# Tuning a minibinder against an Actinomadura HPF/RaiA family protein

The target, an HPF/RaiA family ribosome-associated protein from Actinomadura: MPGTVPEQFDIQVTTTADVTQDDVRRAHEIVTRVLAHAPRPVLHVSATLSVHHDPAVPRPNLVSLRVDLNGLPVNAHAAAASMQEAIGLAGTRLRARMESSVQRRDAFRKTPRHAGTADKAERRQLG

The starting minibinder, 93 residues long: SNKVLTFNMSDGSTLTLTEEEVDNPKELLEILASLSDSQLEDVAKQLEERAKSIEGRMLINMVLDYKNYDGPYDEAVEIVAYHVPPIRRLFDQ

Structure prediction before any mutation:
Amino acid sequence: MPGTVPEQFDIQVTTTADVTQDDVRRAHEIVTRVLAHAPRPVLHVSATLSVHHDPAVPRPNLVSLRVDLNGLPVNAHAAAASMQEAIGLAGTRLRARMESSVQRRDAFRKTPRHAGTADKAERRQLG
Amino acid sequence: SNKVLTFNMSDGSTLTLTEEEVDNPKELLEILASLSDSQLEDVAKQLEERAKSIEGRMLINMVLDYKNYDGPYDEAVEIVAYHVPPIRRLFDQ
């Protein structure tokens, strides 16, 4: 039984000048919590936290999360009126997408590939 | 006036974006998502060089993520809109 948890993956955080240390800490906490449930080894994590200064941007806080799940890229992005909201939303999206991407990868391996059908018509949303 | 942004693709084709298209994130996403990955790379390079900013490349990266991973439409629209203002500045040149 391993008695020591390996050093956590290095989360590379890139920020603009208006991002606070509290924001960075919060992003680190959220990403760590989400990736504690990762179904595959986490090889790399990067987080970009930025604030847009153009007043025409109503949700100027952007968080972009990029994760390498042992060769499977999983990315999530969120823009919000506050950095705290952007961080939380990006984390929620990362968790959901991490689960769906792994499931899609497993299904893809079991199903022989036909010709690409990505040129599907615009899907109508069901009410 | 009648301002447009013009992008010349390495395959010889041309993309033209109007102010109205750039200001409509759903329409912009749909136009860009109709392009091939090679055409999108051509657009990304030109946006980054002309705007002197990575915002154009980040916009194109979002479009590629949407196309290639079947990402949620509403997220893609939201992030496209986020990156538009620096690109919109190109109409002022």

The site spans the target's β-strands, nearby loops and a flanking helix. The strands present L62, H77 and A78, the loops H52 and V57, and the helix the positively charged R93 and R97. The binder meets this surface with helices 4 and 5 and the loop between them.

Every structure and binding outcome here is a computer prediction rather than a measurement. Each mutant is built on the running best binder and compared with it.

## Helix 5 and the loop leading into it

P72T+Y82F is predicted to be harmless but no improvement, so the start remains the running best. Threonine only grazes target R97, where proline packed. Phenylalanine keeps the ring against target H52, P60 and L62, but loses tyrosine's hydrogen bond to the P60 backbone and its contacts with V57 and A79. That hydrogen bond appears dispensable here.

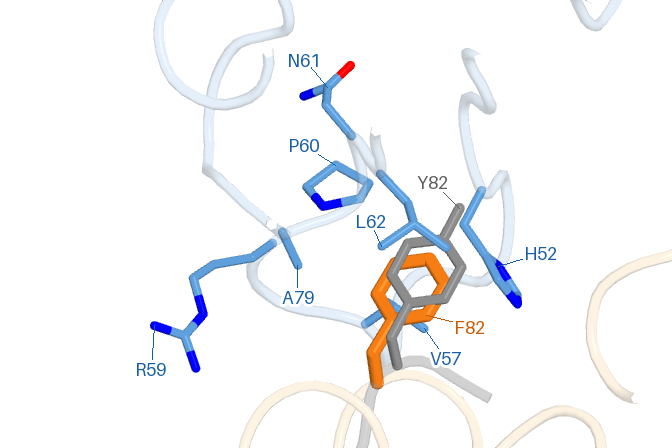
Y82F near target H52, V57, P60 and L62, with the old side chain gray, the new one orange and target residues blue. Dashes in these pictures mark polar contacts in a single prediction; the text follows the consensus of the predictions, so the two can differ.

P72D+E75Y+Y82L is predicted to bind far worse. The mutant has no reliable placement, so its new contacts are unknown. It gives up the aromatic ring at binder position 82 and the glutamate that forms salt bridges with target R93 and R97, but the three mutations cannot be judged separately.

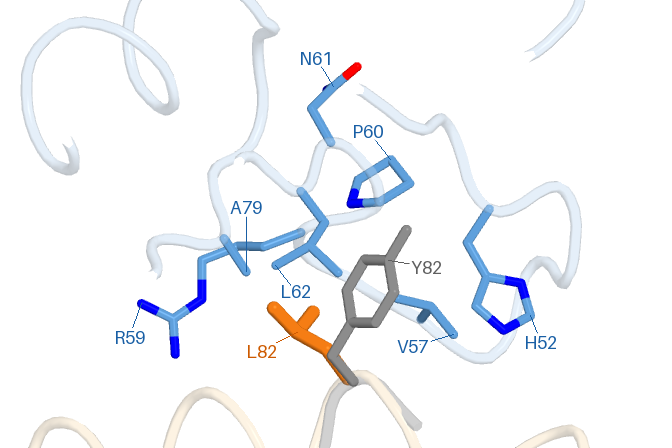
Y82L overlaid on the earlier pose, beside target H52, V57, P60 and L62.

For A76P+P85A, the predicted effect is negative, and the binding mode is uncertain. In the running best, P85 rests on target V57, while binder A76 has no lasting contact. A new proline could distort helix 5, or alanine could cover V57 less well.

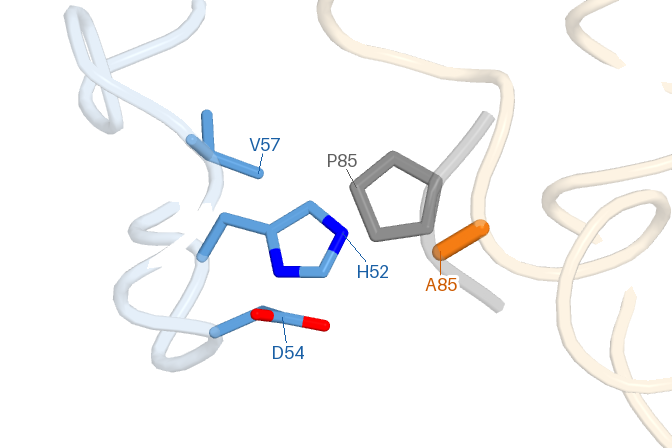
P85A overlaid on the earlier pose, with target H52, D54 and V57.

E75L alone gives a large predicted loss. The glutamate pairs with target R93 and R97 and hydrogen-bonds to the backbone of target H77. Leucine's side chain can do neither, and no dependable complex emerges. This suggests that the carboxylate helps fix the binder in place.

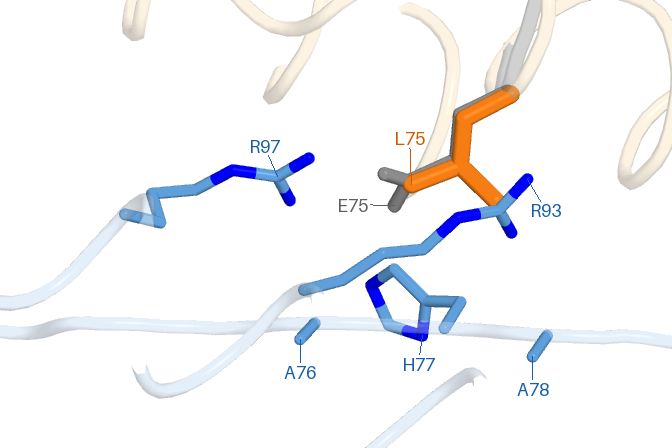
E75L overlaid on the earlier pose, near target H77, R93 and R97.

## Around target H77 and L62

M62A is predicted to bind far better and becomes the running best. Alanine still touches target H77, as methionine did. Elsewhere, binder E55 gains a hydrogen bond to target H52 and binder M58 settles against target S50 and V63, while binder Y82 and P86 lose their packing on H52. The smaller side chain plausibly lets helix 4 sit better along the strands.

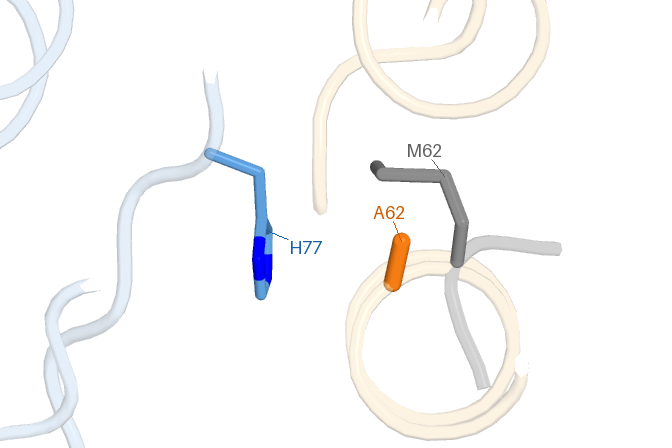
M62A next to target H77.

I79F is predicted to be very harmful. Both side chains contact target L62, H77 and A78, but with phenylalanine the binder shifts. Its Y82 loses the hydrogen bond to target P60 and the packing on P60 and L62, touching P58 instead. New contacts from binder I54 to target T16 and binder E75 to target R93 apparently do not compensate.

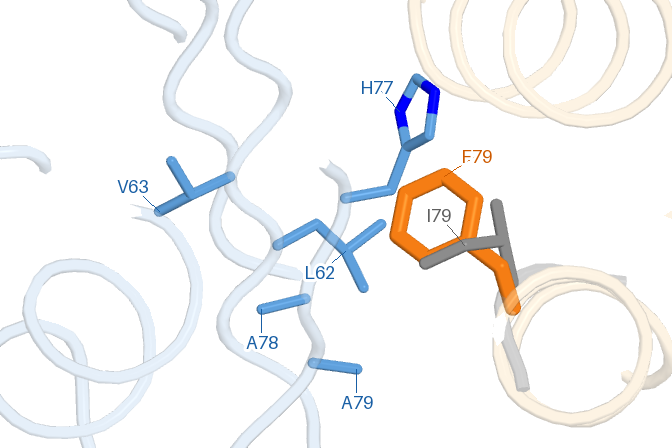
I79F among target L62, H77 and A78, with the old binder overlaid on the new pose.

With G71L, the predicted effect is strongly negative. The loop glycine has no stable target contact, and leucine only brushes target H77, R93 and R97, with the binder docked differently. Glycine permits backbone angles that are costly for other residues, so the cause may be loop shape or added bulk.

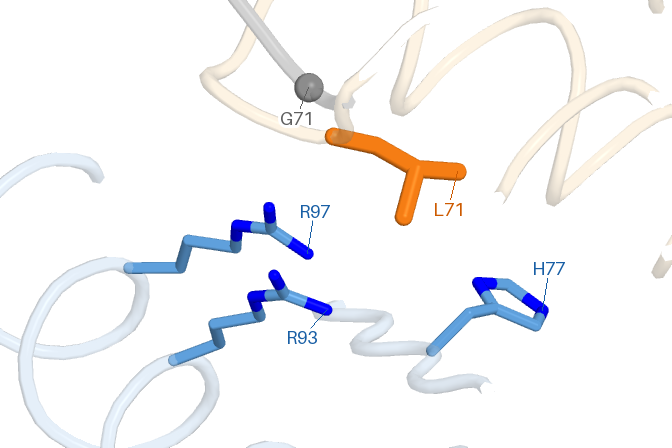
G71L near target H77, R93 and R97, with the old binder overlaid on the new pose.

I79F+Y82A+R89A brings a large predicted gain, and all three mutations carry forward. In a shifted pose, F79 covers target L62, H77 and A78, as isoleucine did. A82 makes only glancing contacts where tyrosine packed and hydrogen-bonded, and A89 gives up a salt bridge to target D54. Binder E55 gains packing on target L62, and binder P86 returns to target H52.

The same phenylalanine is predicted to be very harmful alone, so its surroundings matter. Perhaps two rings one helical turn apart, at 79 and 82, cannot both sit well on this surface. That is an inference, since Y82A and R89A are not separated.

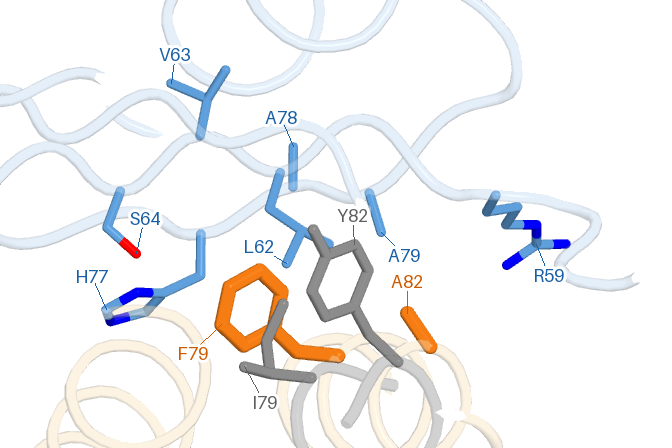
Y82A and I79F facing target R59, L62, H77, A78 and A79.

## The connecting loop and its neighbours

G71L, on this new background, is predicted to bind worse. Glycine skims target R97, whereas leucine lies against target H77 and the binder moves. Binder D65 gains hydrogen bonds to H77, but binder E55 loses its hydrogen bond to target S50, and both E55 and M58 come away from target L62. Contacts at one end of helix 4 seem to be bought at the other end's expense.

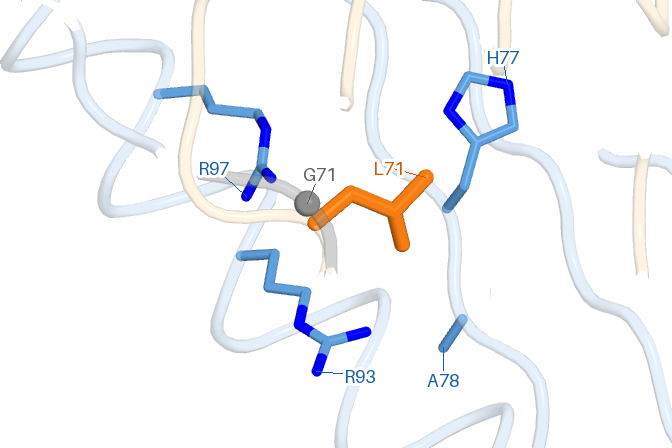
G71L beside target H77, A78, R93 and R97, with the old binder overlaid on the new pose.

A51M+D70G is predicted to be helpful and becomes the running best. Local contacts do not explain this: position 51 stays off the target, and position 70 hardly reaches target R97 before or after. Further away, binder A82 gains a backbone hydrogen bond to target H52, binder H83 packs against that histidine, and binder P86 meets target V57. Either mutation might help indirectly by adjusting how helix 5 sits.

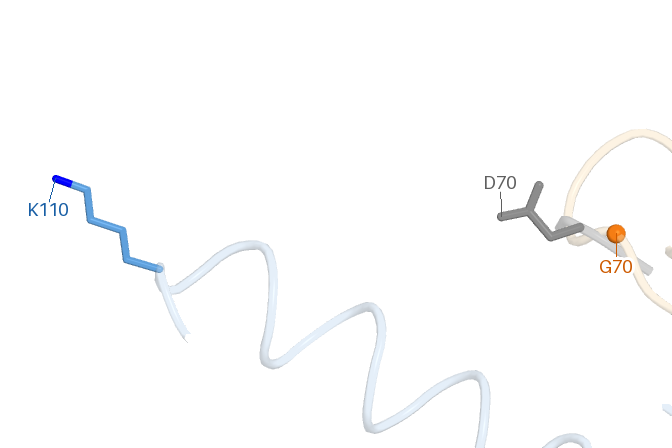
D70G shown with target K110.

G70S+E78W+F79T produces a large predicted loss, with no trustworthy docked structure. In the running best, E78 forms salt bridges with target R59 and R93, and F79 covers the patch at target L62, H77 and A78. Tryptophan removes the charge and threonine offers much less nonpolar surface. Both are plausible causes, and G70S may contribute.

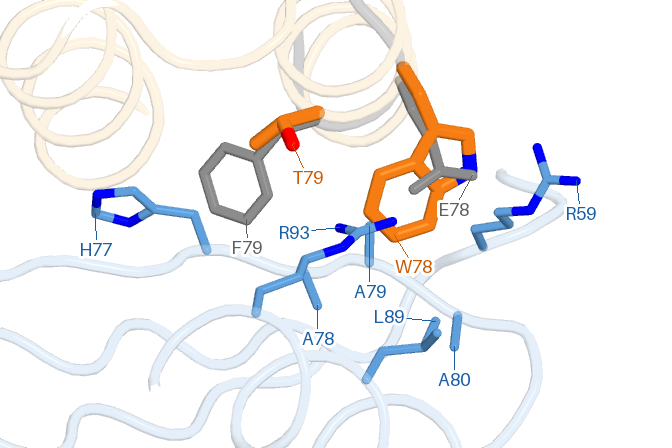
E78W and F79T overlaid on the earlier pose, near target R59, H77, A78 and R93.

## The strand face and the target's arginines

M58F is predicted to bind much worse. Methionine lies on target T48, L62 and V63. The ring keeps the first two and trades V63 for S50 and S64, but the binder shifts, losing hydrogen bonds from its E55 to target S50 and its D65 to target N75. A flexible side chain probably fits this strand face more easily than a rigid ring.

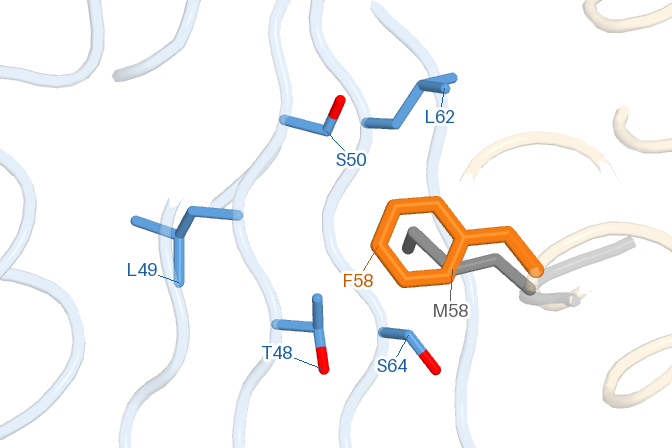
M58F over target T48, S50, L62 and S64, with the old binder overlaid on the new pose.

The predicted effect of E75D+E78S is strongly negative, and the binder's position becomes uncertain. The two glutamates together engage target R59, R93 and R97. Aspartate keeps the charge but is one carbon shorter, and serine is short and neutral, so reach, total charge or both may matter.

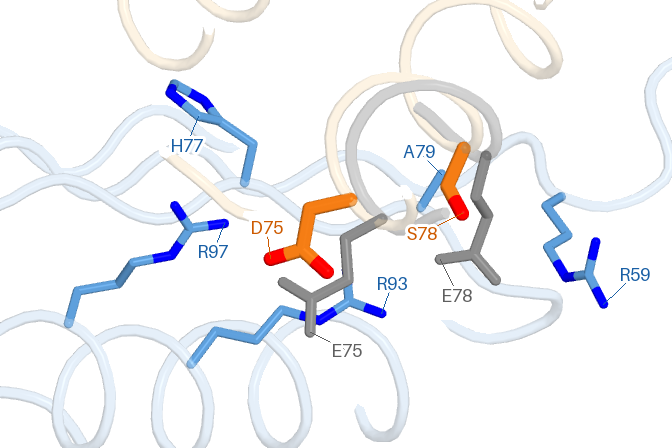
E75D and E78S overlaid on the earlier pose, with target R59, R93 and R97.

E75P is predicted to be very harmful. Proline still touches target R93 in a shifted pose, but the salt bridges to R93 and R97 disappear, and binder P86 leaves target V57. As with leucine, the missing carboxylate is the likely cause, although proline also constrains the backbone.

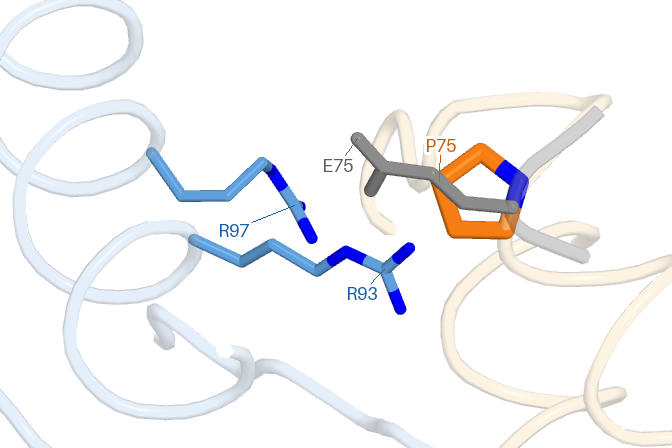
E75P beside target R93 and R97.

G71Q+H83L leaves predicted binding about the same and is not kept. Glutamine only brushes target H77 and R97. Leucine retains histidine's contact with target L62 but not with H52, and binder E55 loses its hold on target S50 and L62. The contacts do not explain why these losses cost so little, but in this pairing position 71 need not be glycine.

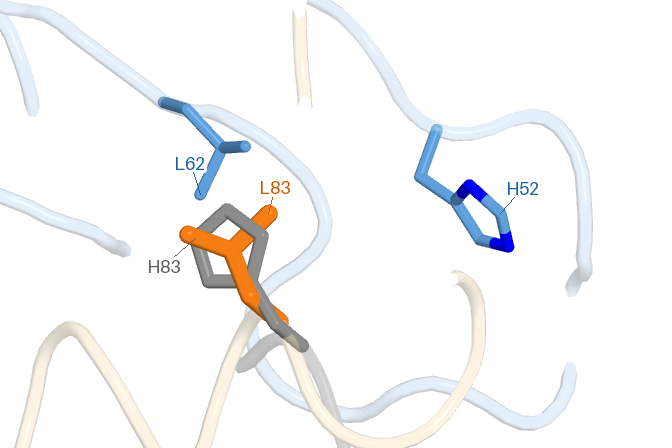
H83L next to target H52 and L62.

A62G+D65L+E75W is predicted to bind far worse, with no well-defined complex. Binder D65 normally forms a salt bridge with target R66 and hydrogen bonds with N75 and H77, none of which leucine's side chain can supply. Glycine removes the methyl group resting on H77 and may loosen helix 4. Given the single mutants at binder position 75, losing that glutamate could be enough by itself.

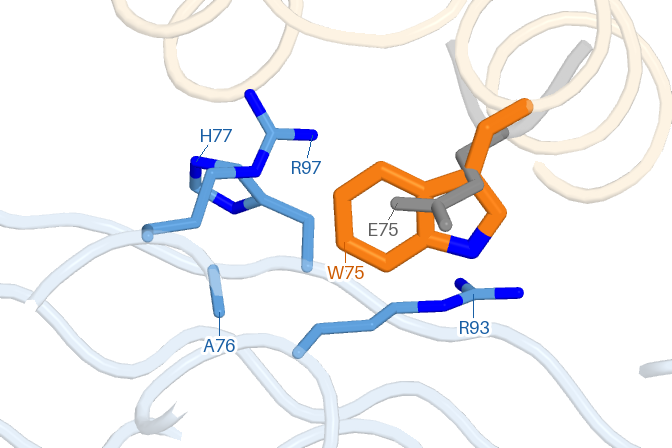
E75W overlaid on the earlier pose, near target H77, R93 and R97.

N61W+E78W gives a large predicted loss, and the mutant cannot be placed with confidence. Binder N61 had packed against target R66, and binder E78 had paired with target R59 and R93. Added bulk or lost charge could be responsible. Both mutants containing E78W fare badly, but neither isolates it.

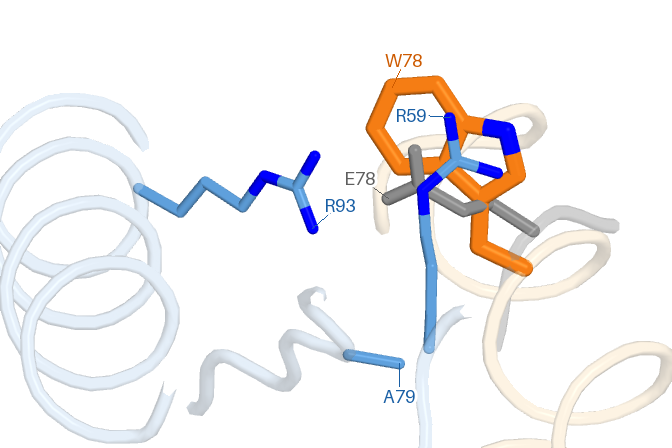
E78W overlaid on the earlier pose, beside target R59, A79 and R93.

## The interface as a whole

The overall best design carries A51M+M62A+D70G+I79F+Y82A+R89A. It is predicted to bind far better than the start, and its interface is modelled with confidence.

Its sequence: SNKVLTFNMSDGSTLTLTEEEVDNPKELLEILASLSDSQLEDVAKQLEERMKSIEGRMLINAVLDYKNYGGPYDEAVEFVAAHVPPIRALFDQ

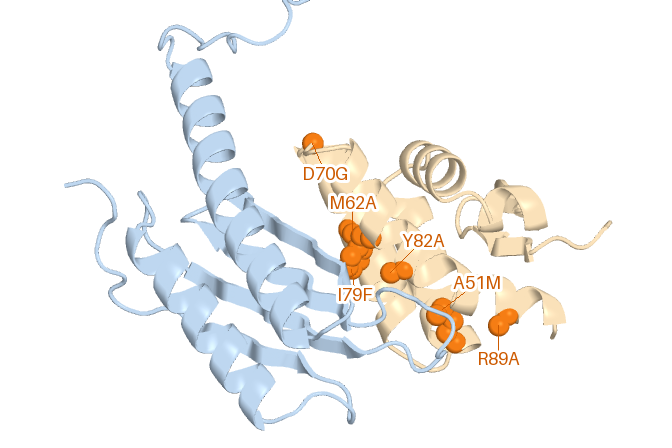
The final complex, with the target pale blue, the binder pale orange and side chains that differ from the start as orange spheres.

The predictions favor acidic side chains facing this target's arginines. The clearest case is binder E75, which pairs with target R93 and R97. Binder E78 (to target R59 and R93) and D65 (to target R66, N75 and H77) follow the same pattern, though the evidence for them comes from combined mutations.

Along the strands, the predictions favor a good fit over sheer size: a small alanine at binder position 62, a flexible methionine at 58, and phenylalanine at 79 when accompanied by alanines at 82 and 89. Binder E55 adds a hydrogen bond to target S50, while binder A82, H83, P85 and P86 cover the target loop at H52 and V57.

The changes to avoid are removing the charge at binder position 75, placing phenylalanine at 58 or leucine at 71, and introducing F79 with Y82 and R89 still in place. Combinations that replace E78 or D65 with neutral residues are also predicted to bind much worse.